# Nanobody variants against a cupin domain

The target was a cupin type-2 domain-containing protein, a member of a family built around a small β-barrel. The site comprised several β-strands and adjoining loops, with a mixture of charged, polar and hydrophobic side chains.

Target sequence: MFGNVKNEAGLLFNKGNFKLVKKILKKDEEIAKHNHEDEEIIFTVLKGKMEMFLNETEKHVLVPGDILHFDGINFINGSALEDSEVSVTLIKK

Starting nanobody (VHH) sequence: EVQLVESGGGVVQPGRSLRLSCAASGFPFSAHGMHWVRQAPGKGLEWIGNIHSSGSTKYNPSLKSLVTISRDDSTNTLYLQMNSLRAEDTAIYYCAFAGVIIDDDENKEKYFSWGKGTLVTVSS

Structure prediction before any mutation:
């Protein structure tokens, strides 16, 4: 099998050079401040609406189809403004 | 350094009201949702509610009619208004901020910073 299709929440792919997690968030559920110093992050909104902060100051309000990239040395926090689904890809530098 | 300092606790009579405060420092308070939790003697933690950075609130359904959470981002202060206090509301009350981590495959909320708490005793 050359490809894998997944649509459930959780850790969907964990390879040597990247990890992909799909998260389901309820309205007002919060993302704690944290970082991933050794990784590049791609954060994609699949459903809903997310409010995300980089280093607690740079605010992004993301809707479905928006893709946020950042260097993992930067801190991320935020919350779900609606019931939301997101894809998070973490890529080793 | 992140600091959360609760105040306003004390001994109150049943049926009375009390407002608790939580002074926050060491982080951009306005960028974070805040929570109130409590722990009665010999019991586990009970979530009271939260207030989003936008001001939107959610409450524990069993307490919804008795409590109101508010925030003042200009003074970095979180408030808990409690009405019609009962003996079972005797507890240590804590403010906290919490959340999930983006690479965790579980969506379990974790409390990652806490104050020392303020004791509320409801007694005749």

Residues are numbered sequentially along each chain, not by an antibody scheme. All structures and outcomes below were predicted by a model, and none was verified by experiment. Each design was made from and compared with the best so far, called the working design.

## V100->I

V100->I, in the binder's CDR3, left the predicted stability of the complex about the same. The model could place neither this design nor the starting one reliably on the target, so no contacts could be compared. Valine was retained.

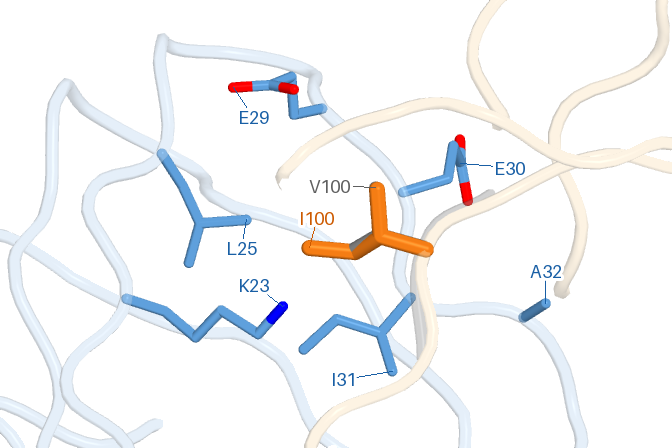
V100->I near target L25 and I31, with the old side chain gray, the new one orange and target residues blue. The close-ups each come from a single predicted structure, whose polar contacts are dashed; the discussion ignores those that don't recur across predictions.

## P28->T/K58->R

P28->T/K58->R was favored by the calculation and became the working design. A defined interface emerged, in which binder T28, in CDR1, lay against target E56 and hydrogen-bonded to it through backbone and side chain. Proline offers neither an amide hydrogen nor a hydroxyl for such bonds. Binder R58, in CDR2, only grazed target K27 and D28, although either mutation could have contributed.

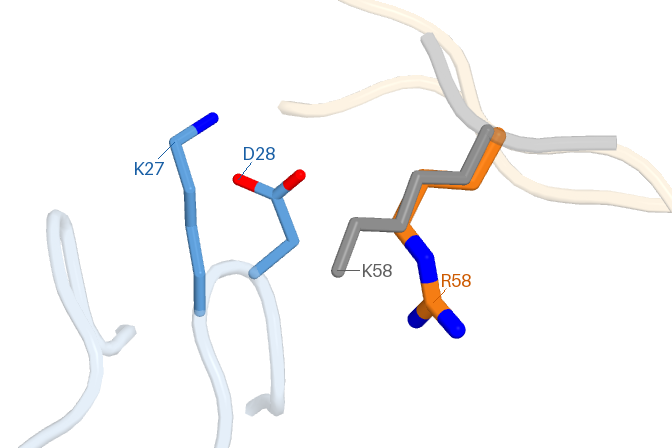
K58->R beside target K27 and D28.

## T28->R/H32->T

T28->R/H32->T was predicted to destabilize the complex and was dropped. Both CDR1 residues had hydrogen-bonded to target E56, and H32 also to target N77; after mutation, the binder's position became uncertain. Threonine may have been too short to replace histidine, but the two effects were not separated.

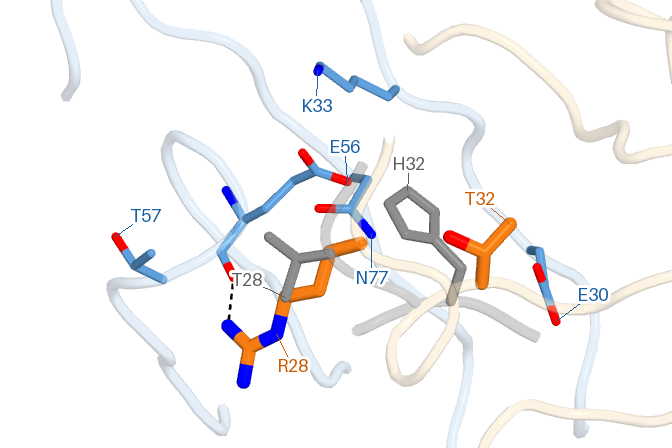
T28->R/H32->T with target K33, E56 and N77.

## G99->L/Y111->L

G99->L/Y111->L was less likely to bind, by the model, and was set aside. In CDR3, G99 had brushed target E30 and A32, while Y111 had no persistent target contact. The variant could not be placed reliably, perhaps because leucine crowded the target strand at position 99 or because the loop needed its tyrosine.

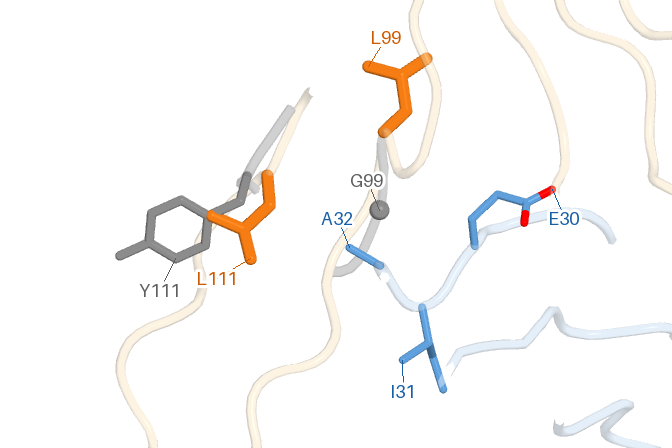
G99->L/Y111->L laid onto the earlier design's pose, near target E30, I31 and A32.

## A98->G

A98->G was predicted to stabilize the complex greatly and was carried forward. Both residues, at the base of CDR3, only skimmed target E30 and A32. Elsewhere, binder H35 gained a hydrogen bond to target E30, and binder H32 stopped packing against target K33 and E56. Removing the methyl group may have let the loops settle differently, since direct contacts did not explain so large a gain.

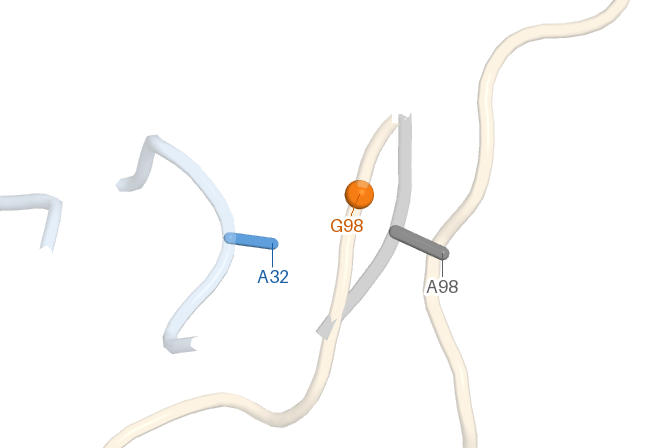
A98->G beside target A32.

## I101->R

The calculation favored I101->R, which entered the working design. This CDR3 residue kept its backbone hydrogen bond to target K23 and its packing against H34, and added a hydrogen bond to H36. A long side chain with a polar tip plausibly suited this histidine-bearing target loop.

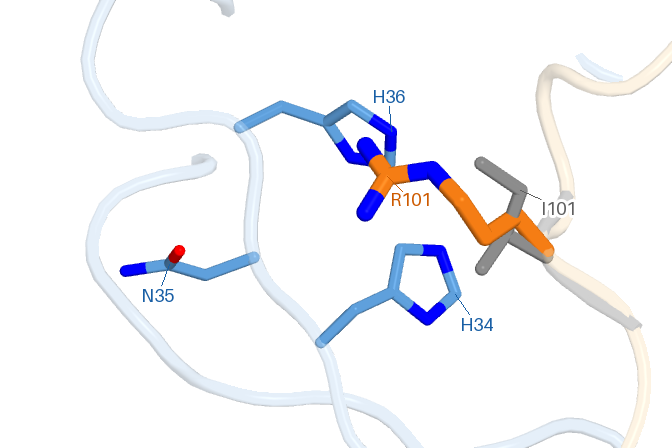
I101->R with target H34, N35 and H36.

## E106->D

E106->D made no appreciable difference to predicted stability, and the working design stood. The CDR3 glutamate had no lasting target partner, and the shorter aspartate, with the same charge, made only glancing contact with target K23.

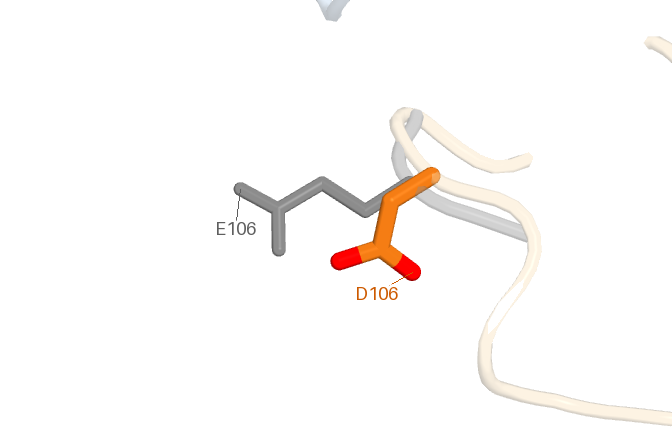
E106->D, with no target residue close enough to be drawn.

## V100->I/E106->D

V100->I/E106->D was more likely to bind, by the model, and both mutations were kept. Binder I100 preserved valine's backbone pairing with target E30 and A32 and its packing against I31, while the larger side chain also reached L25. Binder D106 made a backbone hydrogen bond to target K23. Nearby, binder D103 exchanged its salt bridge with target K19 for a backbone hydrogen bond, and binder D105 lost its packing against target G10.

Each mutation had been neutral alone, so the benefit of isoleucine probably required either D106 or an already defined interface.

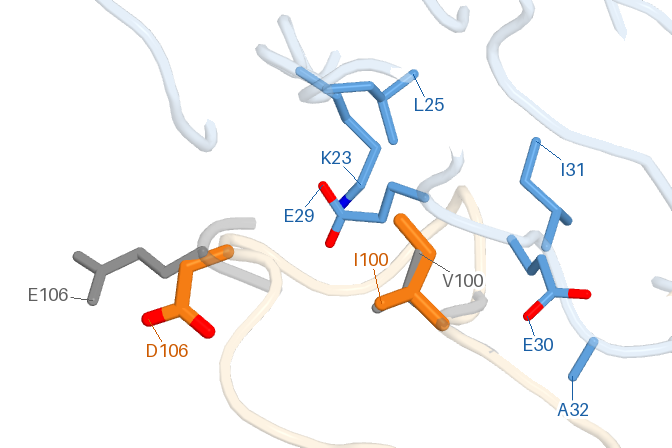
V100->I/E106->D with target K23, L25, E30, I31 and A32.

## A31->L/H32->N

A31->L/H32->N was strongly disfavored by the calculation and was discarded. In CDR1, L31 retained alanine's contacts with target F53, E56 and N77. Binder N32 still hydrogen-bonded to E56 but lost both bonding and packing with N77.

Binder H35 also lost its bond to target E30, and binder H52 switched from target E51 and S79 to E30. This suggested a disturbed polar network, although neither mutation could be singled out.

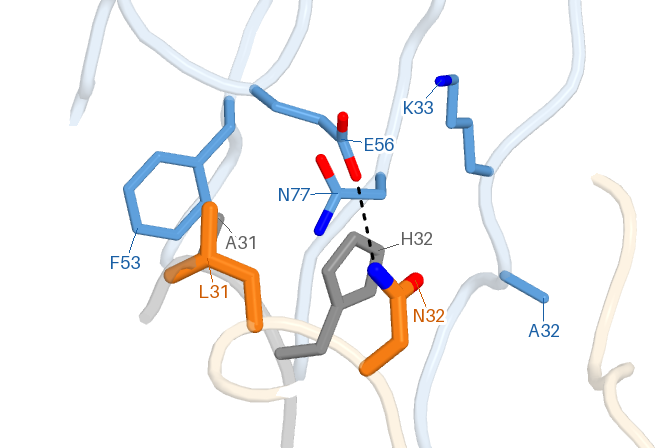
A31->L/H32->N with target F53, E56 and N77.

## R101->I

The reversion R101->I was predicted to destabilize the complex, so arginine stayed. In this background R101 only rested against target H34, as did isoleucine. Binder I101 gained a backbone hydrogen bond to target K23 while binder D106 lost one. These contacts did not readily explain the result, but the preference for arginine had now held in two backgrounds.

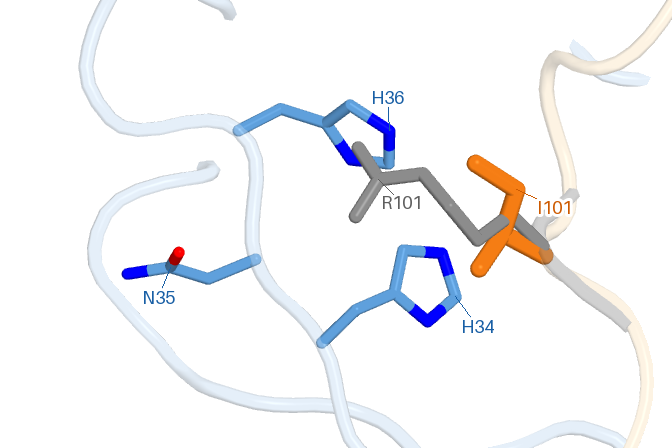
R101->I with target H34, N35 and H36.

## R58->K/G99->L

R58->K/G99->L was much less likely to bind, by the model, and was rejected. Binder R58 had by now formed a salt bridge with target D28, and binder G99 lay lightly along target E30 to A32. The variant had no dependable binding geometry. Because lysine preserved the charge and both designs containing L99 lost their placement, bulk at position 99 was the likelier cause, though it was not tested alone.

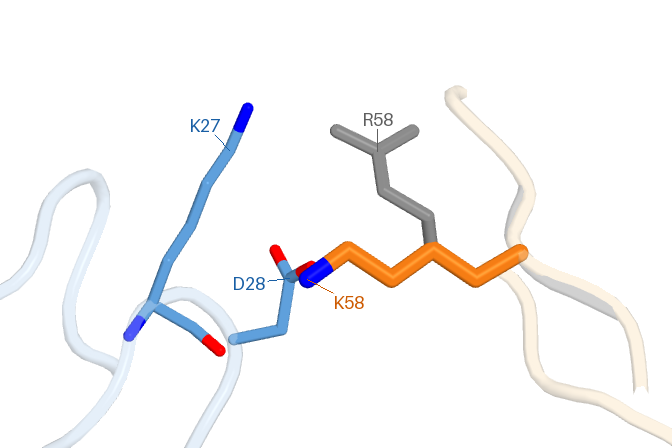
R58->K laid onto the earlier design's pose, beside target K27 and D28.

## T28->R

T28->R alone was neither favored nor disfavored by the calculation, and threonine remained. Arginine lost the side-chain hydrogen bond to target E56 but kept the backbone bond and lay against E56 and T57. The hydroxyl thus appeared dispensable, which pointed to H32->T as the liability in the earlier pair, albeit in a different background.

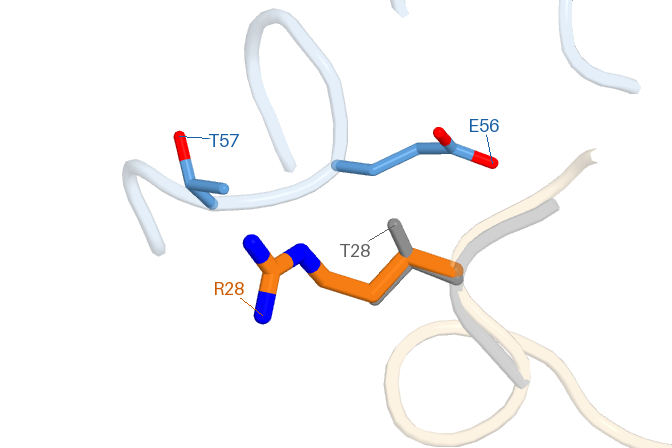
T28->R beside target E56 and T57.

## R58->M/I100->L

The calculation disfavored R58->M/I100->L, and it was not kept. Binder M58 still touched target D28 but, being uncharged, could not form the salt bridge. Binder L100 maintained the backbone pairing yet no longer packed against target L25 and I31, suggesting that the β-branched shape of isoleucine fitted better. Either loss could have accounted for the decline.

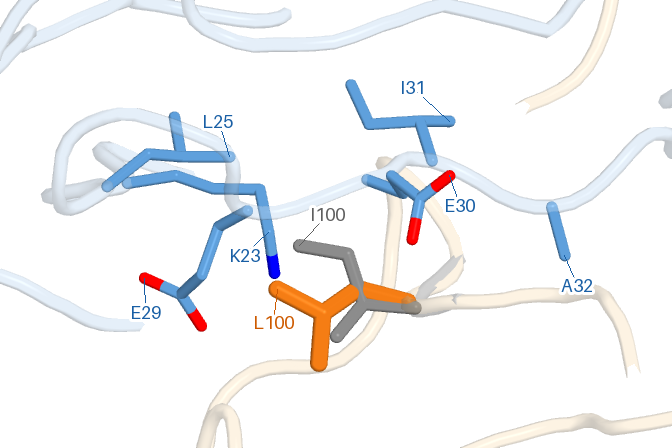
I100->L with target L25, E30, I31 and A32.

## T28->H/I100->R

T28->H/I100->R was predicted to destabilize the complex severely and was dropped. Binder H28 kept the backbone bond and packing with target E56, much as the tolerated arginine had. Binder R100 gained a salt bridge with target E29 and a hydrogen bond to the I24 backbone, but lost the packing against L25 and I31 and brought its positive charge near K23. Binder D106 and N107 also lost bonds to target K23 and I24, respectively. Position 100 was therefore the more probable cause, with new polar contacts apparently failing to replace a hydrophobic fit.

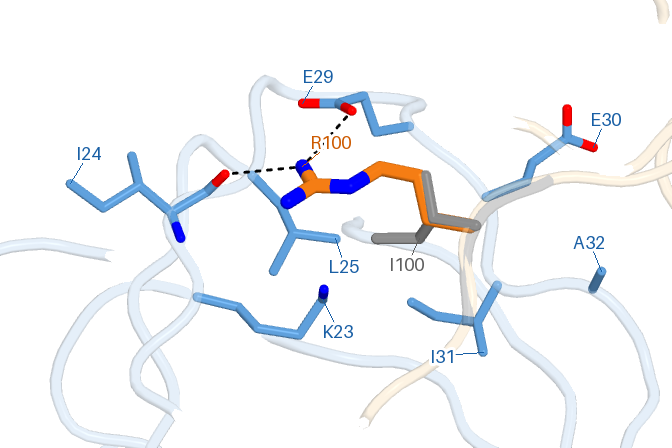
I100->R among target K23, I24, L25, E29 and I31.

## H32->Q/G99->Y

By the model, H32->Q/G99->Y was far less likely to bind, and the working design was unchanged. The binder could no longer be positioned with confidence. Glutamine may not have reproduced the bonds from binder H32 to target E56 and N77, and tyrosine may not have fitted where glycine bordered target E30 to A32. Both readings agreed with earlier designs, but neither was isolated.

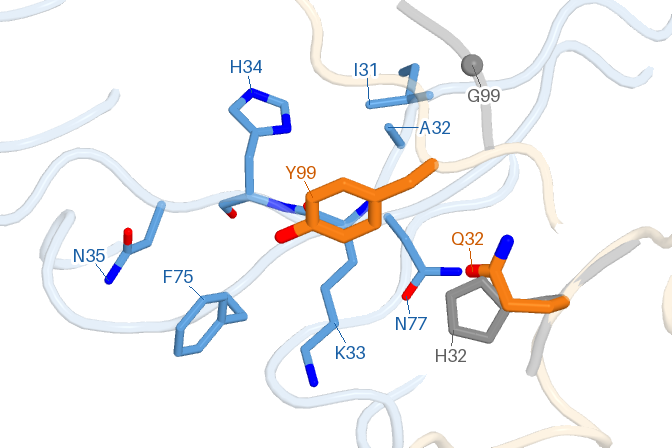
H32->Q/G99->Y laid onto the earlier design's pose, near target I31, A32, H34 and N77.

## I102->L/D103->G

I102->L/D103->G left predicted stability essentially unchanged and was not adopted. In CDR3, L102 occupied much the same patch as isoleucine, formed by target I31, H34, I76 and V88, while trading H36 for F43. Binder G103 kept the backbone bond to target K19 but lost aspartate's contacts with H36 and L90. New backbone pairing between binder D105 and target L11 may have compensated.

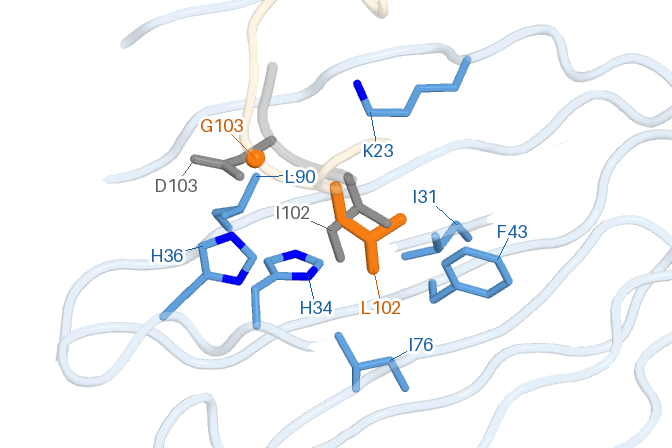
I102->L/D103->G with target I31, H34, H36, F43, I76 and L90.

## S53->T

S53->T was about neutral in the calculation, so serine was retained. This CDR2 serine had only grazed target E51 and F53, whereas threonine hydrogen-bonded to E51. The new bond may have done little more than replace one to water.

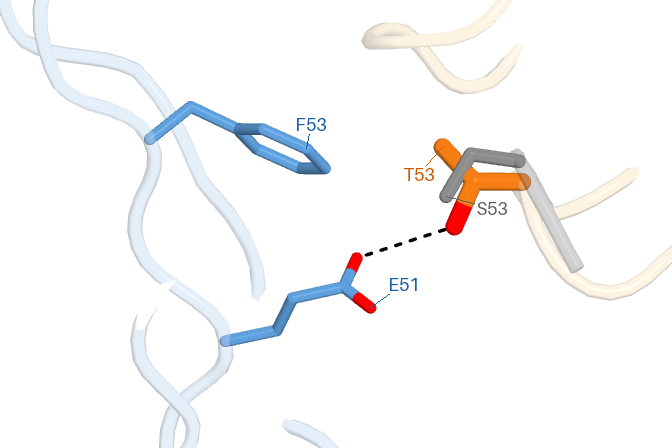
S53->T beside target E51 and F53.

## The best design and the target's preferences

The best design carried P28->T/K58->R/A98->G/V100->I/I101->R/E106->D. It had a confidently predicted interface and was far more likely to bind, by the model, than the starting nanobody.

Final sequence: EVQLVESGGGVVQPGRSLRLSCAASGFTFSAHGMHWVRQAPGKGLEWIGNIHSSGSTRYNPSLKSLVTISRDDSTNTLYLQMNSLRAEDTAIYYCAFGGIRIDDDDNKEKYFSWGKGTLVTVSS

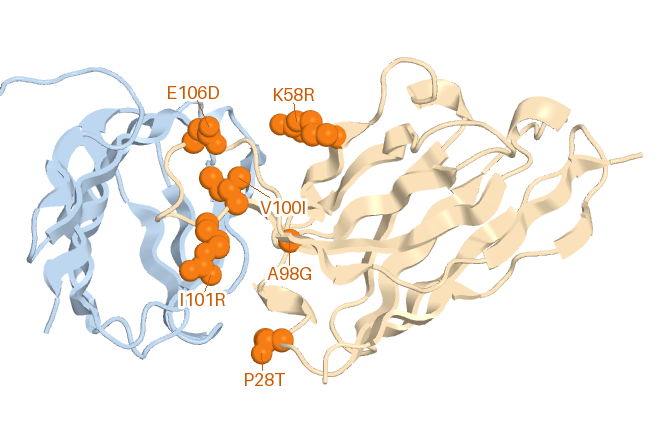
The whole final complex, with the target pale blue, the binder pale orange and side chains that differ from the start as orange spheres.

The predictions favored a CDR3 that paired its backbone with target E30 and A32 and covered the neighboring hydrophobic surface. In the binder, this meant isoleucine at 100, arginine rather than isoleucine at 101, and an aliphatic residue at 102, preceded by glycines at 98 and 99. Further along, binder D103 to N107 and K110 supplied polar contacts with target K19, K23 and E29, although the D103 side chain appeared replaceable.

Outside CDR3, the favored binder had histidine at 32 for target E56 and N77, at 35 for E30, and at 52 for E51 and S79, with arginine at 58 opposite target D28. Binder position 28 accepted threonine or arginine, both with a backbone bond to target E56, and position 53 accepted serine or threonine.

The predictions argued against even alanine at binder position 98. With less certainty, because these mutations came in pairs, they also argued against proline at 28, bulk at 31 or 99, replacement of H32, loss of the charge at 58, and leucine or arginine at 100.